The target is an (S)-ureidoglycine aminohydrolase cupin domain-containing protein from Micrococcales.

Target sequence: MAHTETPAHLAAGAVTDTLALELPLEQLPAEEVRAGAPRAGATDIDAGPGLELGVWEMTEGTAVDVEADECFVVLRGSATVTIFSDGDEPDAVLELGPGSLGRLAAGMRTEWVIHEDLRKVYILPVG

Starting nanobody, numbered sequentially along the chain: EVQLVESGGGVVQPGGSLRLSCVASRISIDKLFMAWYRQTPGNQRDWLATIFSEDETNYADSVKGRFTVSRDNAKNTVYLQMNSLRPEDTALYYCRDILYDYWGQGTLVTVSS

Here is the predicted structure of the unmutated complex.
Amino acid sequence: MAHTETPAHLAAGAVTDTLALELPLEQLPAEEVRAGAPRAGATDIDAGPGLELGVWEMTEGTAVDVEADECFVVLRGSATVTIFSDGDEPDAVLELGPGSLGRLAAGMRTEWVIHEDLRKVYILPVG
Amino acid sequence: EVQLVESGGGVVQPGGSLRLSCVASRISIDKLFMAWYRQTPGNQRDWLATIFSEDETNYADSVKGRFTVSRDNAKNTVYLQMNSLRPEDTALYYCRDILYDYWGQGTLVTVSS
């Protein structure tokens, strides 16, 4: 899923309430949706060069994606994420809830089953 | 290199049926999420159907009840069964792997009396 661009600036010495941010949620493309009518969206937070940081949300439903590199912390909600194996190994299954710290690698094929609208902070180095 | 190759297009009368095939090479389709699209001249490609893991499927409203997507993992092939065809179904039909964004070349379906 692509990050949407509505940057918010975070200056040194400042804080932002990531739970209170308004995100521009849009319906996910129909071809990616297995169940429900989930909406998703993201807002990048500009905290300086060399870092991609932001907030993402997906509402109840099931959709598939190919991931980018990122770490994330779940702020609210719950989901079951399947990471599909390329070989004969079993798929990985992640159970996410508030406080979950996760890591995704570029190219992972995933299915996100959102049980309760899920908001996460994501962070990755760029450049 | 991964390739998707569609076939089965042709000319058919209104009310008729066709089955399109999409054969994949160099990747196993049981790990993919395959979708069918169609395109008429001057328009964007329209999504028609996706087949997910465990053969779960979803369809665009315009084709529900008339089109069925399925797959045969042994033949590494995804199918689109098109029934009750109408002249407005005339289009170039594509298969796509929505996760890795591989596209086939398209197969032409013409529905005319």
């Amino acid at each position: 899923m692509a990050h949407t661009e509505t940057p918010a600036h975070l200056a040194a010495g400042a804080v932002t309430d990531t739970l209170a941010l308004e995100l521009p949620l849009e319906q996910l493309p129909a071809e990616e949706v297995r169940a429900g009518a989930p909406r998703a969206g993201a807002t990048d937070i500009d905290a300086g060069p060399g870092l991609e940081l932001g907030v993402w949300e997906m509402t109840e439903g099931t959709a598939v994606d190919v991931e980018a590199d990122e770490c994330f912390v779940v702020l609210r909600g719950s989901a079951t994420v399947t990471i599909f194996s390329d070989g004969d190994e079993p798929d990985a299954v992640l159970e996410l809830g508030p406080g979950s710290l996760g890591r995704l690698a570029a190219g992972m094929r995933t299915e996100w089953v959102i049980h309760e609208d899920l908001r996460k902070v994501y962070i990755l180095p760029v450049g | 290199e991964v390739q998707l190759v569609e076939s089965g297009g042709g000319v058919v009368q209104p009310g008729g049926s066709l089955r399109l095939s999409c054969v994949a090479s160099r990747i196993s389709i049981d790990k993919l999420f395959m979708a069918w699209y169609r395109q008429t001249p001057g328009n964007q490609r329209d999504w028609l159907a996706t087949i997910f893991s465990e053969d779960e499927t979803n369809y665009a409203d315009s084709v529900k009840g008339r089109f069925t997507v399925s797959r045969d993992n042994a033949k590494n092939t995804v199918y689109l069964q098109m029934n009750s065809l109408r002249p407005e179904d005339t289009a170039l039909y594509y298969c796509r792997d929505i996760l890795y964004d591989y596209w086939g070349q398209g197969t032409l379906v013409t529905v005319s009396s």

All structures and effects on binding described here are computed, and none has been checked by experiment.

## Mutant 1: Tyr100Phe

Tyr100Phe, in the binder's CDR3, leaves predicted binding essentially unchanged. Tyrosine lies against the target's Arg109, and phenylalanine does the same. The hydroxyl seems to add little in this setting, and the starting design remains the baseline.

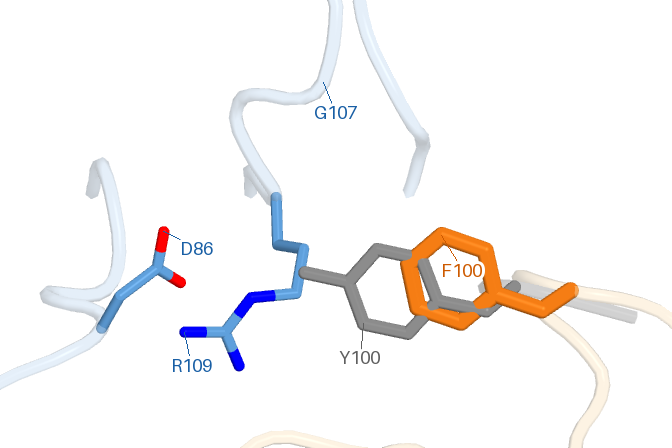
Tyr100Phe beside target Asp86, Gly107 and Arg109, with the old side chain in gray, the new one in orange and target residues in blue. Dashes in these pictures mark polar contacts in a single prediction; only those that persist from model to model count as bonds in the text.

## Mutant 2: Ile98Leu

Ile98Leu, also in CDR3, is predicted to impair binding severely. Isoleucine rests on the target's helical Glu31 and Glu32, whereas leucine reaches only Glu31, and the binder's neighboring Leu99 loses target Asp65. These losses look small for such a penalty. Moving the branch away from the β-carbon may unsettle the loop. Ile98 stays.

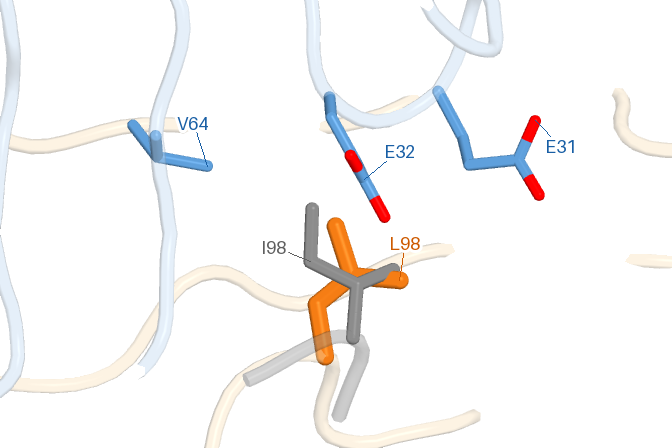
Ile98Leu with target Glu31, Glu32 and Val64.

## Mutant 3: Phe52Thr

With Phe52Thr in CDR2, the modelled interface deteriorates sharply. The phenylalanine ring spans target Glu32, Val33, Arg34 and Val64, while the threonine mutant has no reliable binding pose. A small polar side chain probably cannot cover this broad patch, so the baseline keeps its ring.

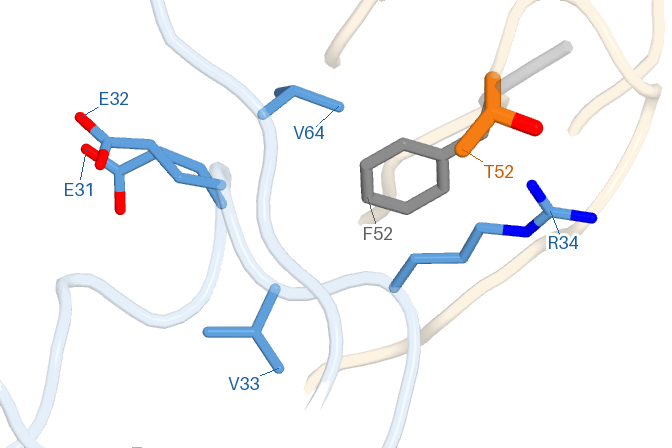
Phe52Thr, superposed on the baseline pose, with target Glu31, Glu32, Val33, Arg34 and Val64.

## Mutant 4: Phe33Tyr, Glu54Val, Glu56Lys

Combining Phe33Tyr in CDR1 with Glu54Val and Glu56Lys in CDR2 makes predicted binding much weaker. In the baseline, Phe33 sits on target Val64 and Phe84, Glu56 lies along target Arg34, and Glu54 grazes that arginine. The mutant cannot be placed with confidence. A hydroxyl on a nonpolar patch or a lysine beside an arginine could be costly, but the effects cannot be separated. All three changes are dropped.

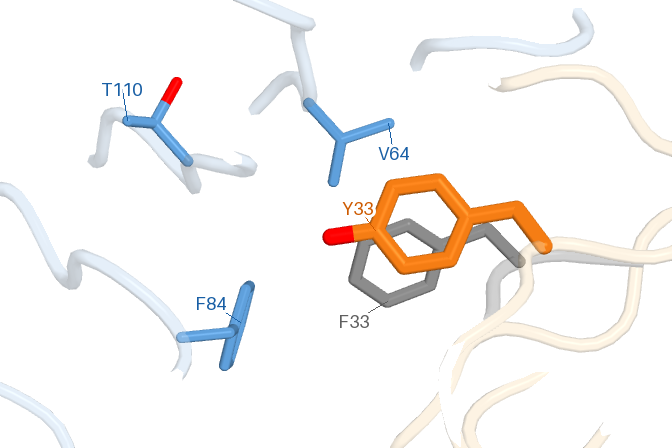
Phe33Tyr with target Val64, Phe84 and Thr110.

## Mutant 5: Glu56Gln

For Glu56Gln, the predicted effect is negligible. Glutamine lies against target Arg34 much as glutamate does, which suggests that this CDR2 position can do without a negative charge. The baseline is unchanged.

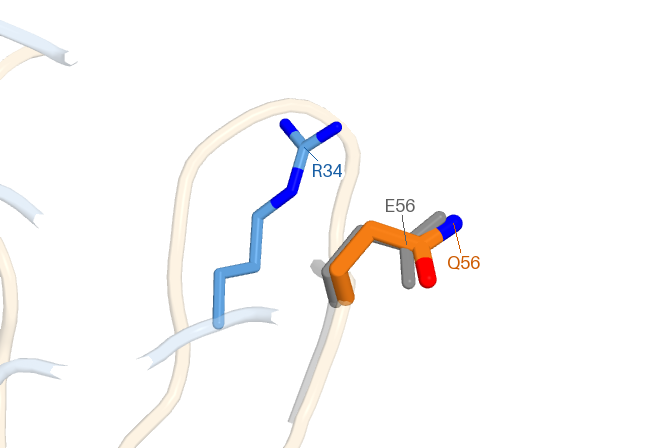
Glu56Gln with target Arg34.

## Mutant 6: Ser53Thr

Ser53Thr in CDR2 makes no appreciable difference to the modelled interface. Serine only brushes target Arg34, Phe84 and Glu111, while threonine, with its extra methyl group, settles against Phe84. That added packing is apparently too little to matter, and serine is retained.

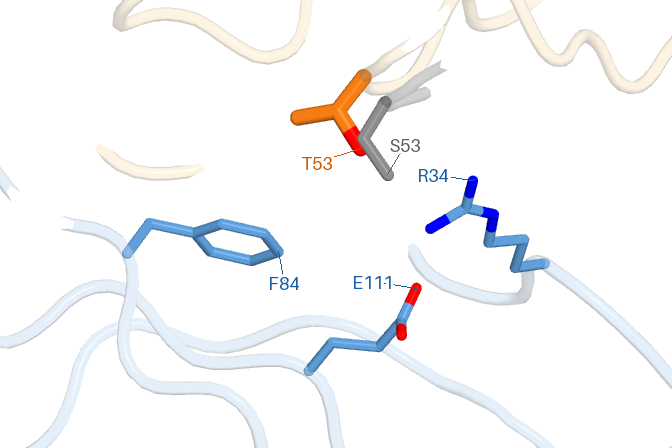
Ser53Thr with target Arg34, Phe84 and Glu111.

## Mutant 7: Arg96Tyr

Arg96Tyr in CDR3 is predicted to destabilize the complex. Arginine forms a salt bridge with target Glu31, whereas tyrosine makes no lasting contact with the target, and the binder's Ile98 also slips off target Glu32. The likeliest cost is the lost charge pair on this acidic helix. Arg96 is kept.

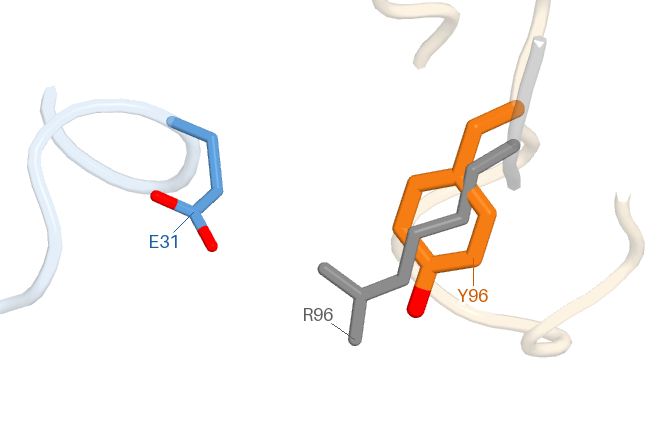
Arg96Tyr with target Glu31.

## Mutant 8: Thr50Arg, Phe52Leu, Tyr100Trp

Thr50Arg and Phe52Leu in CDR2, together with Tyr100Trp in CDR3, have a strongly negative predicted effect. They replace a threonine hydrogen-bonded to the backbone of target Glu31, the ring covering target Glu32 through Arg34 and Val64, and the tyrosine on target Arg109. No convincing pose emerges. Given Phe52Thr, losing that ring is a plausible cause, though either bulkier substitution could contribute. The baseline stands.

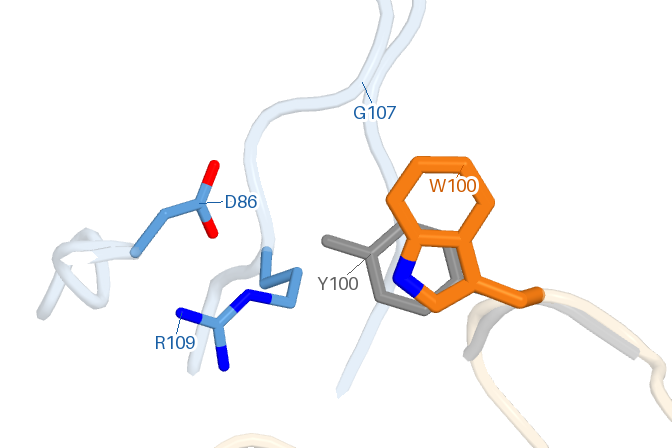
Tyr100Trp, superposed on the baseline pose, with target Asp86, Gly107 and Arg109.

## Mutant 9: Phe33Ile

Phe33Ile in CDR1 is predicted to improve binding. Phenylalanine touches target Val64 and Phe84, and isoleucine keeps only Val64. Elsewhere, the binder's Tyr100 gains a hydrogen bond to target Asp86, while its Ile98 loses target Glu32. The direct contacts do not explain the gain, but a more compact hydrophobic side chain may let the surrounding loops seat better. This mutant becomes the baseline.

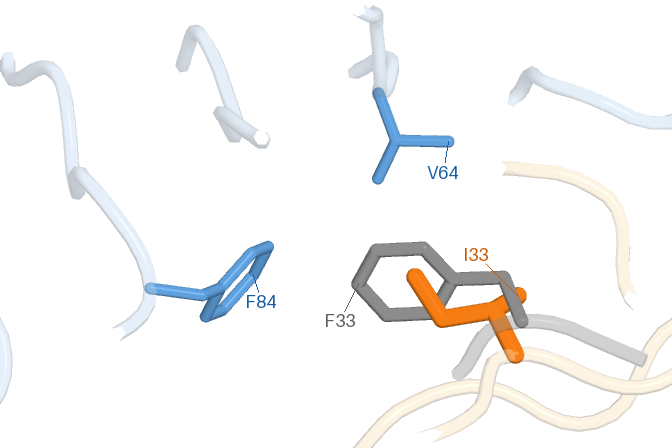
Phe33Ile with target Val64 and Phe84.

## Mutant 10: Leu99Gly

Predicted binding is weaker with Leu99Gly in CDR3. Leucine lies across target Val64, Asp65, Val66, Phe84 and Arg109, while glycine hardly reaches Val66. The binder's Lys31 picks up hydrogen bonds to target Ser85 and the Glu89 backbone, and a salt bridge to Asp91. These polar contacts apparently cannot repay the lost packing, so Leu99 stays.

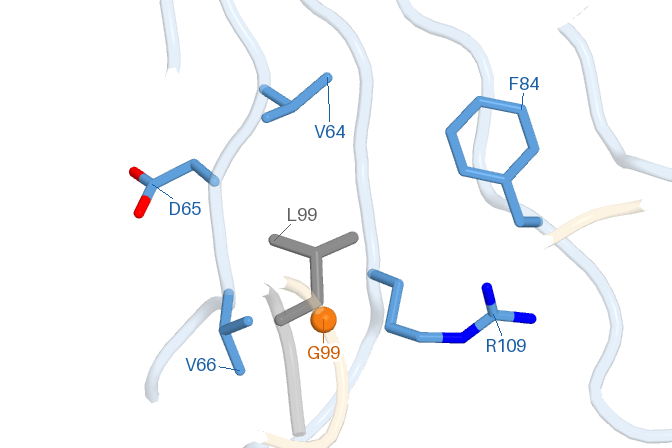
Leu99Gly with target Val64, Asp65, Val66, Phe84 and Arg109.

## Mutant 11: Phe52Tyr, Glu56Asp, Tyr100Phe

Together, Phe52Tyr, Glu56Asp and Tyr100Phe are predicted to destabilize the complex markedly. Tyr52 hydrogen-bonds to the backbone of target Val33 and Arg34 but gives up packing on Glu32, Val33 and Val64. Asp56 preserves the salt bridge that Glu56 makes with target Arg34 in this baseline. Phe100 still rests on target Arg109 but cannot hydrogen-bond to it or to Asp86.

The binder's Asn58 and Leu99 gain backbone-mediated hydrogen bonds, yet Thr50 and Ile98 lose target Glu31, and Leu99 loses target Asp65. The hydroxyl at position 52 may be displacing the binder, although this mutant does not isolate it. None of the changes is kept.

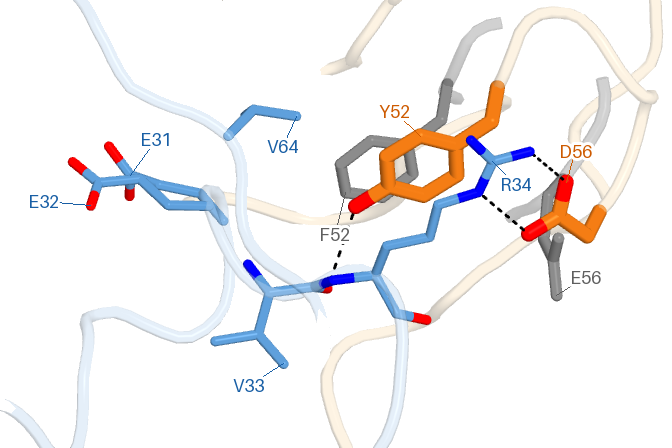
Phe52Tyr and Glu56Asp with target Glu31, Glu32, Val33, Arg34 and Val64.

## Mutant 12: Phe52Trp, Ser53Phe, Leu99Ile

With Phe52Trp, Ser53Phe and Leu99Ile, the modelled interface deteriorates drastically. The binder's Phe52 and Leu99 both pack broadly around target Val64, and Ser53 skims target Arg34; after the changes, no dependable pose is found. Adjacent large rings may crowd CDR2, or isoleucine may fit poorly in place of leucine. The Phe33Ile design remains the baseline.

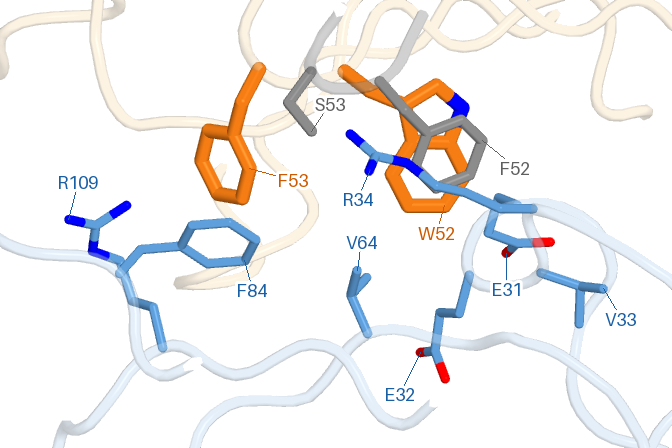
Phe52Trp and Ser53Phe with target Glu31, Glu32, Val33, Arg34, Val64, Phe84 and Arg109.

## Mutant 13: Tyr100Arg

Tyr100Arg is predicted to stabilize the complex. Tyrosine hydrogen-bonds to target Asp86 and Arg109, whereas arginine forms a salt bridge with Asp86 and still packs on Arg109. The binder's Ile33 also reaches target Phe84. The new charge pair probably outweighs the nearby like charge, helped by the ability of flat guanidinium groups to stack. Arg100 joins the baseline.

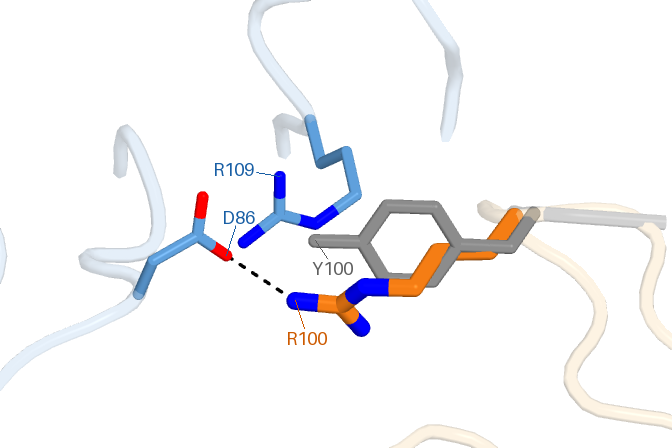
Tyr100Arg with target Asp86 and Arg109.

## Mutant 14: Ser53Arg, Glu56Thr, Ile98Val

Predicted binding is stronger with Ser53Arg, Glu56Thr and Ile98Val. Ser53 hydrogen-bonds to target Arg34 in the current baseline, while Arg53 instead lies on target Phe84 and forms a salt bridge with Asp91. Thr56 keeps the packing on target Arg34 without the salt bridge. Val98 only grazes target Glu31 and Glu32, where isoleucine packs on Glu31, but it retains the β-branch.

Arginine suits an aromatic ring next to an acid and may account for the gain, though the changes are not tested separately. All three are carried forward.

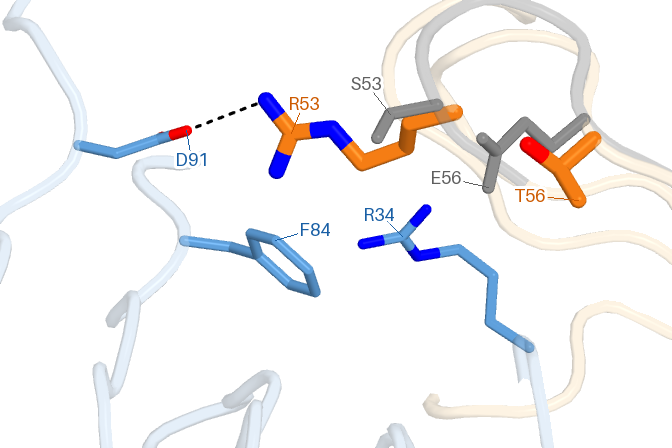
Ser53Arg and Glu56Thr with target Arg34, Phe84 and Asp91.

## Mutant 15: Ile33Val, Leu99Arg, Arg100Lys

Ile33Val, Leu99Arg and Arg100Lys are together predicted to impair binding greatly. The binder's new valine keeps target Val64 but loses Phe84. Arg99 forms salt bridges with target Glu32 and Asp65 and touches Val66, abandoning leucine's packing on Val64, Phe84 and Arg109. Lys100 loses the bridge to target Asp86 and the packing on Arg109, yet stays near that positive charge.

The binder's Asp97 gains a salt bridge to target Arg109, but the new charge pairs seem a poor exchange for the combined losses. The baseline is retained.

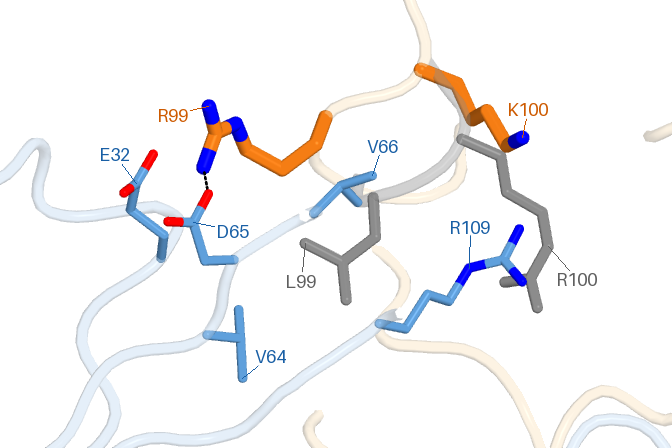
Leu99Arg and Arg100Lys, with the earlier binder superposed on the new pose, beside target Glu32, Val64, Asp65, Val66 and Arg109.

## Mutant 16: Thr56Asp

Thr56Asp leaves predicted binding about where it is. Aspartate keeps threonine's packing on target Arg34 and adds a salt bridge. As with Glu56Gln, a negative charge here seems to matter little, perhaps because pairing only offsets the cost of shedding water. Thr56 stays.

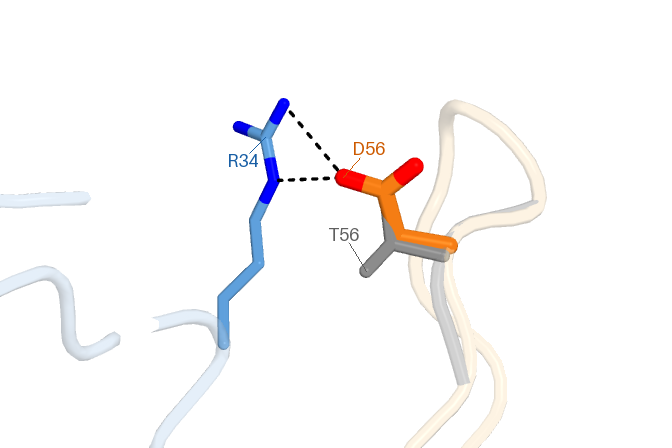
Thr56Asp with target Arg34.

## What the predictions favor

The best design is mutant 14, carrying Phe33Ile, Ser53Arg, Glu56Thr, Ile98Val and Tyr100Arg. Its interface is modelled with confidence, and its predicted binding is much stronger than that of the starting nanobody.

Final sequence: EVQLVESGGGVVQPGGSLRLSCVASRISIDKLIMAWYRQTPGNQRDWLATIFREDTTNYADSVKGRFTVSRDNAKNTVYLQMNSLRPEDTALYYCRDVLRDYWGQGTLVTVSS

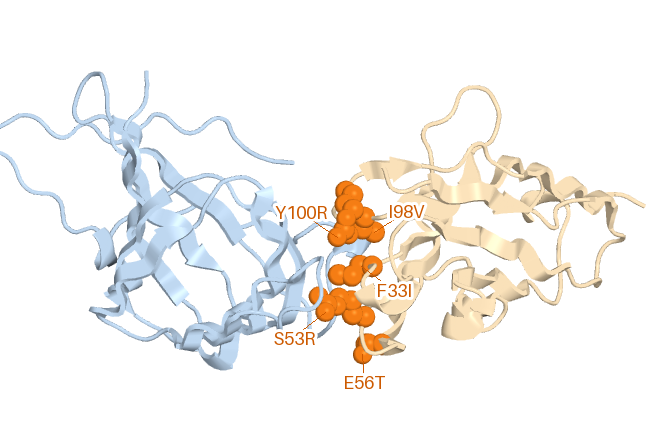
The final complex, with the target in pale blue, the binder in pale orange and side chains that differ from the start as orange spheres.

The predictions favor a hydrophobic center on and around target Val64 and Phe84, supplied by the binder's Phe52, Leu99 and a compact Ile33. Around it, they favor arginines that reach the target's acids: Arg96 to Glu31, Arg100 to Asp86 and, on less direct evidence, Arg53 to Asp91.

The binder's Trp47 packs on the target helix, Tyr37 and Thr50 hydrogen-bond to target Glu31, and Asn58 and Lys31 bond to the target backbone at Val33 and Gly87, although none of these is tested alone. Binder position 98 appears to prefer a β-branched side chain, while position 56 accepts neutral polar or acidic residues.

The changes to avoid are leucine at 98, removal of the Arg96 salt bridge and replacement of Phe52, which accompanies a large predicted loss every time it is tried. Above all, the models argue against giving up the central packing for extra hydrogen bonds or salt bridges.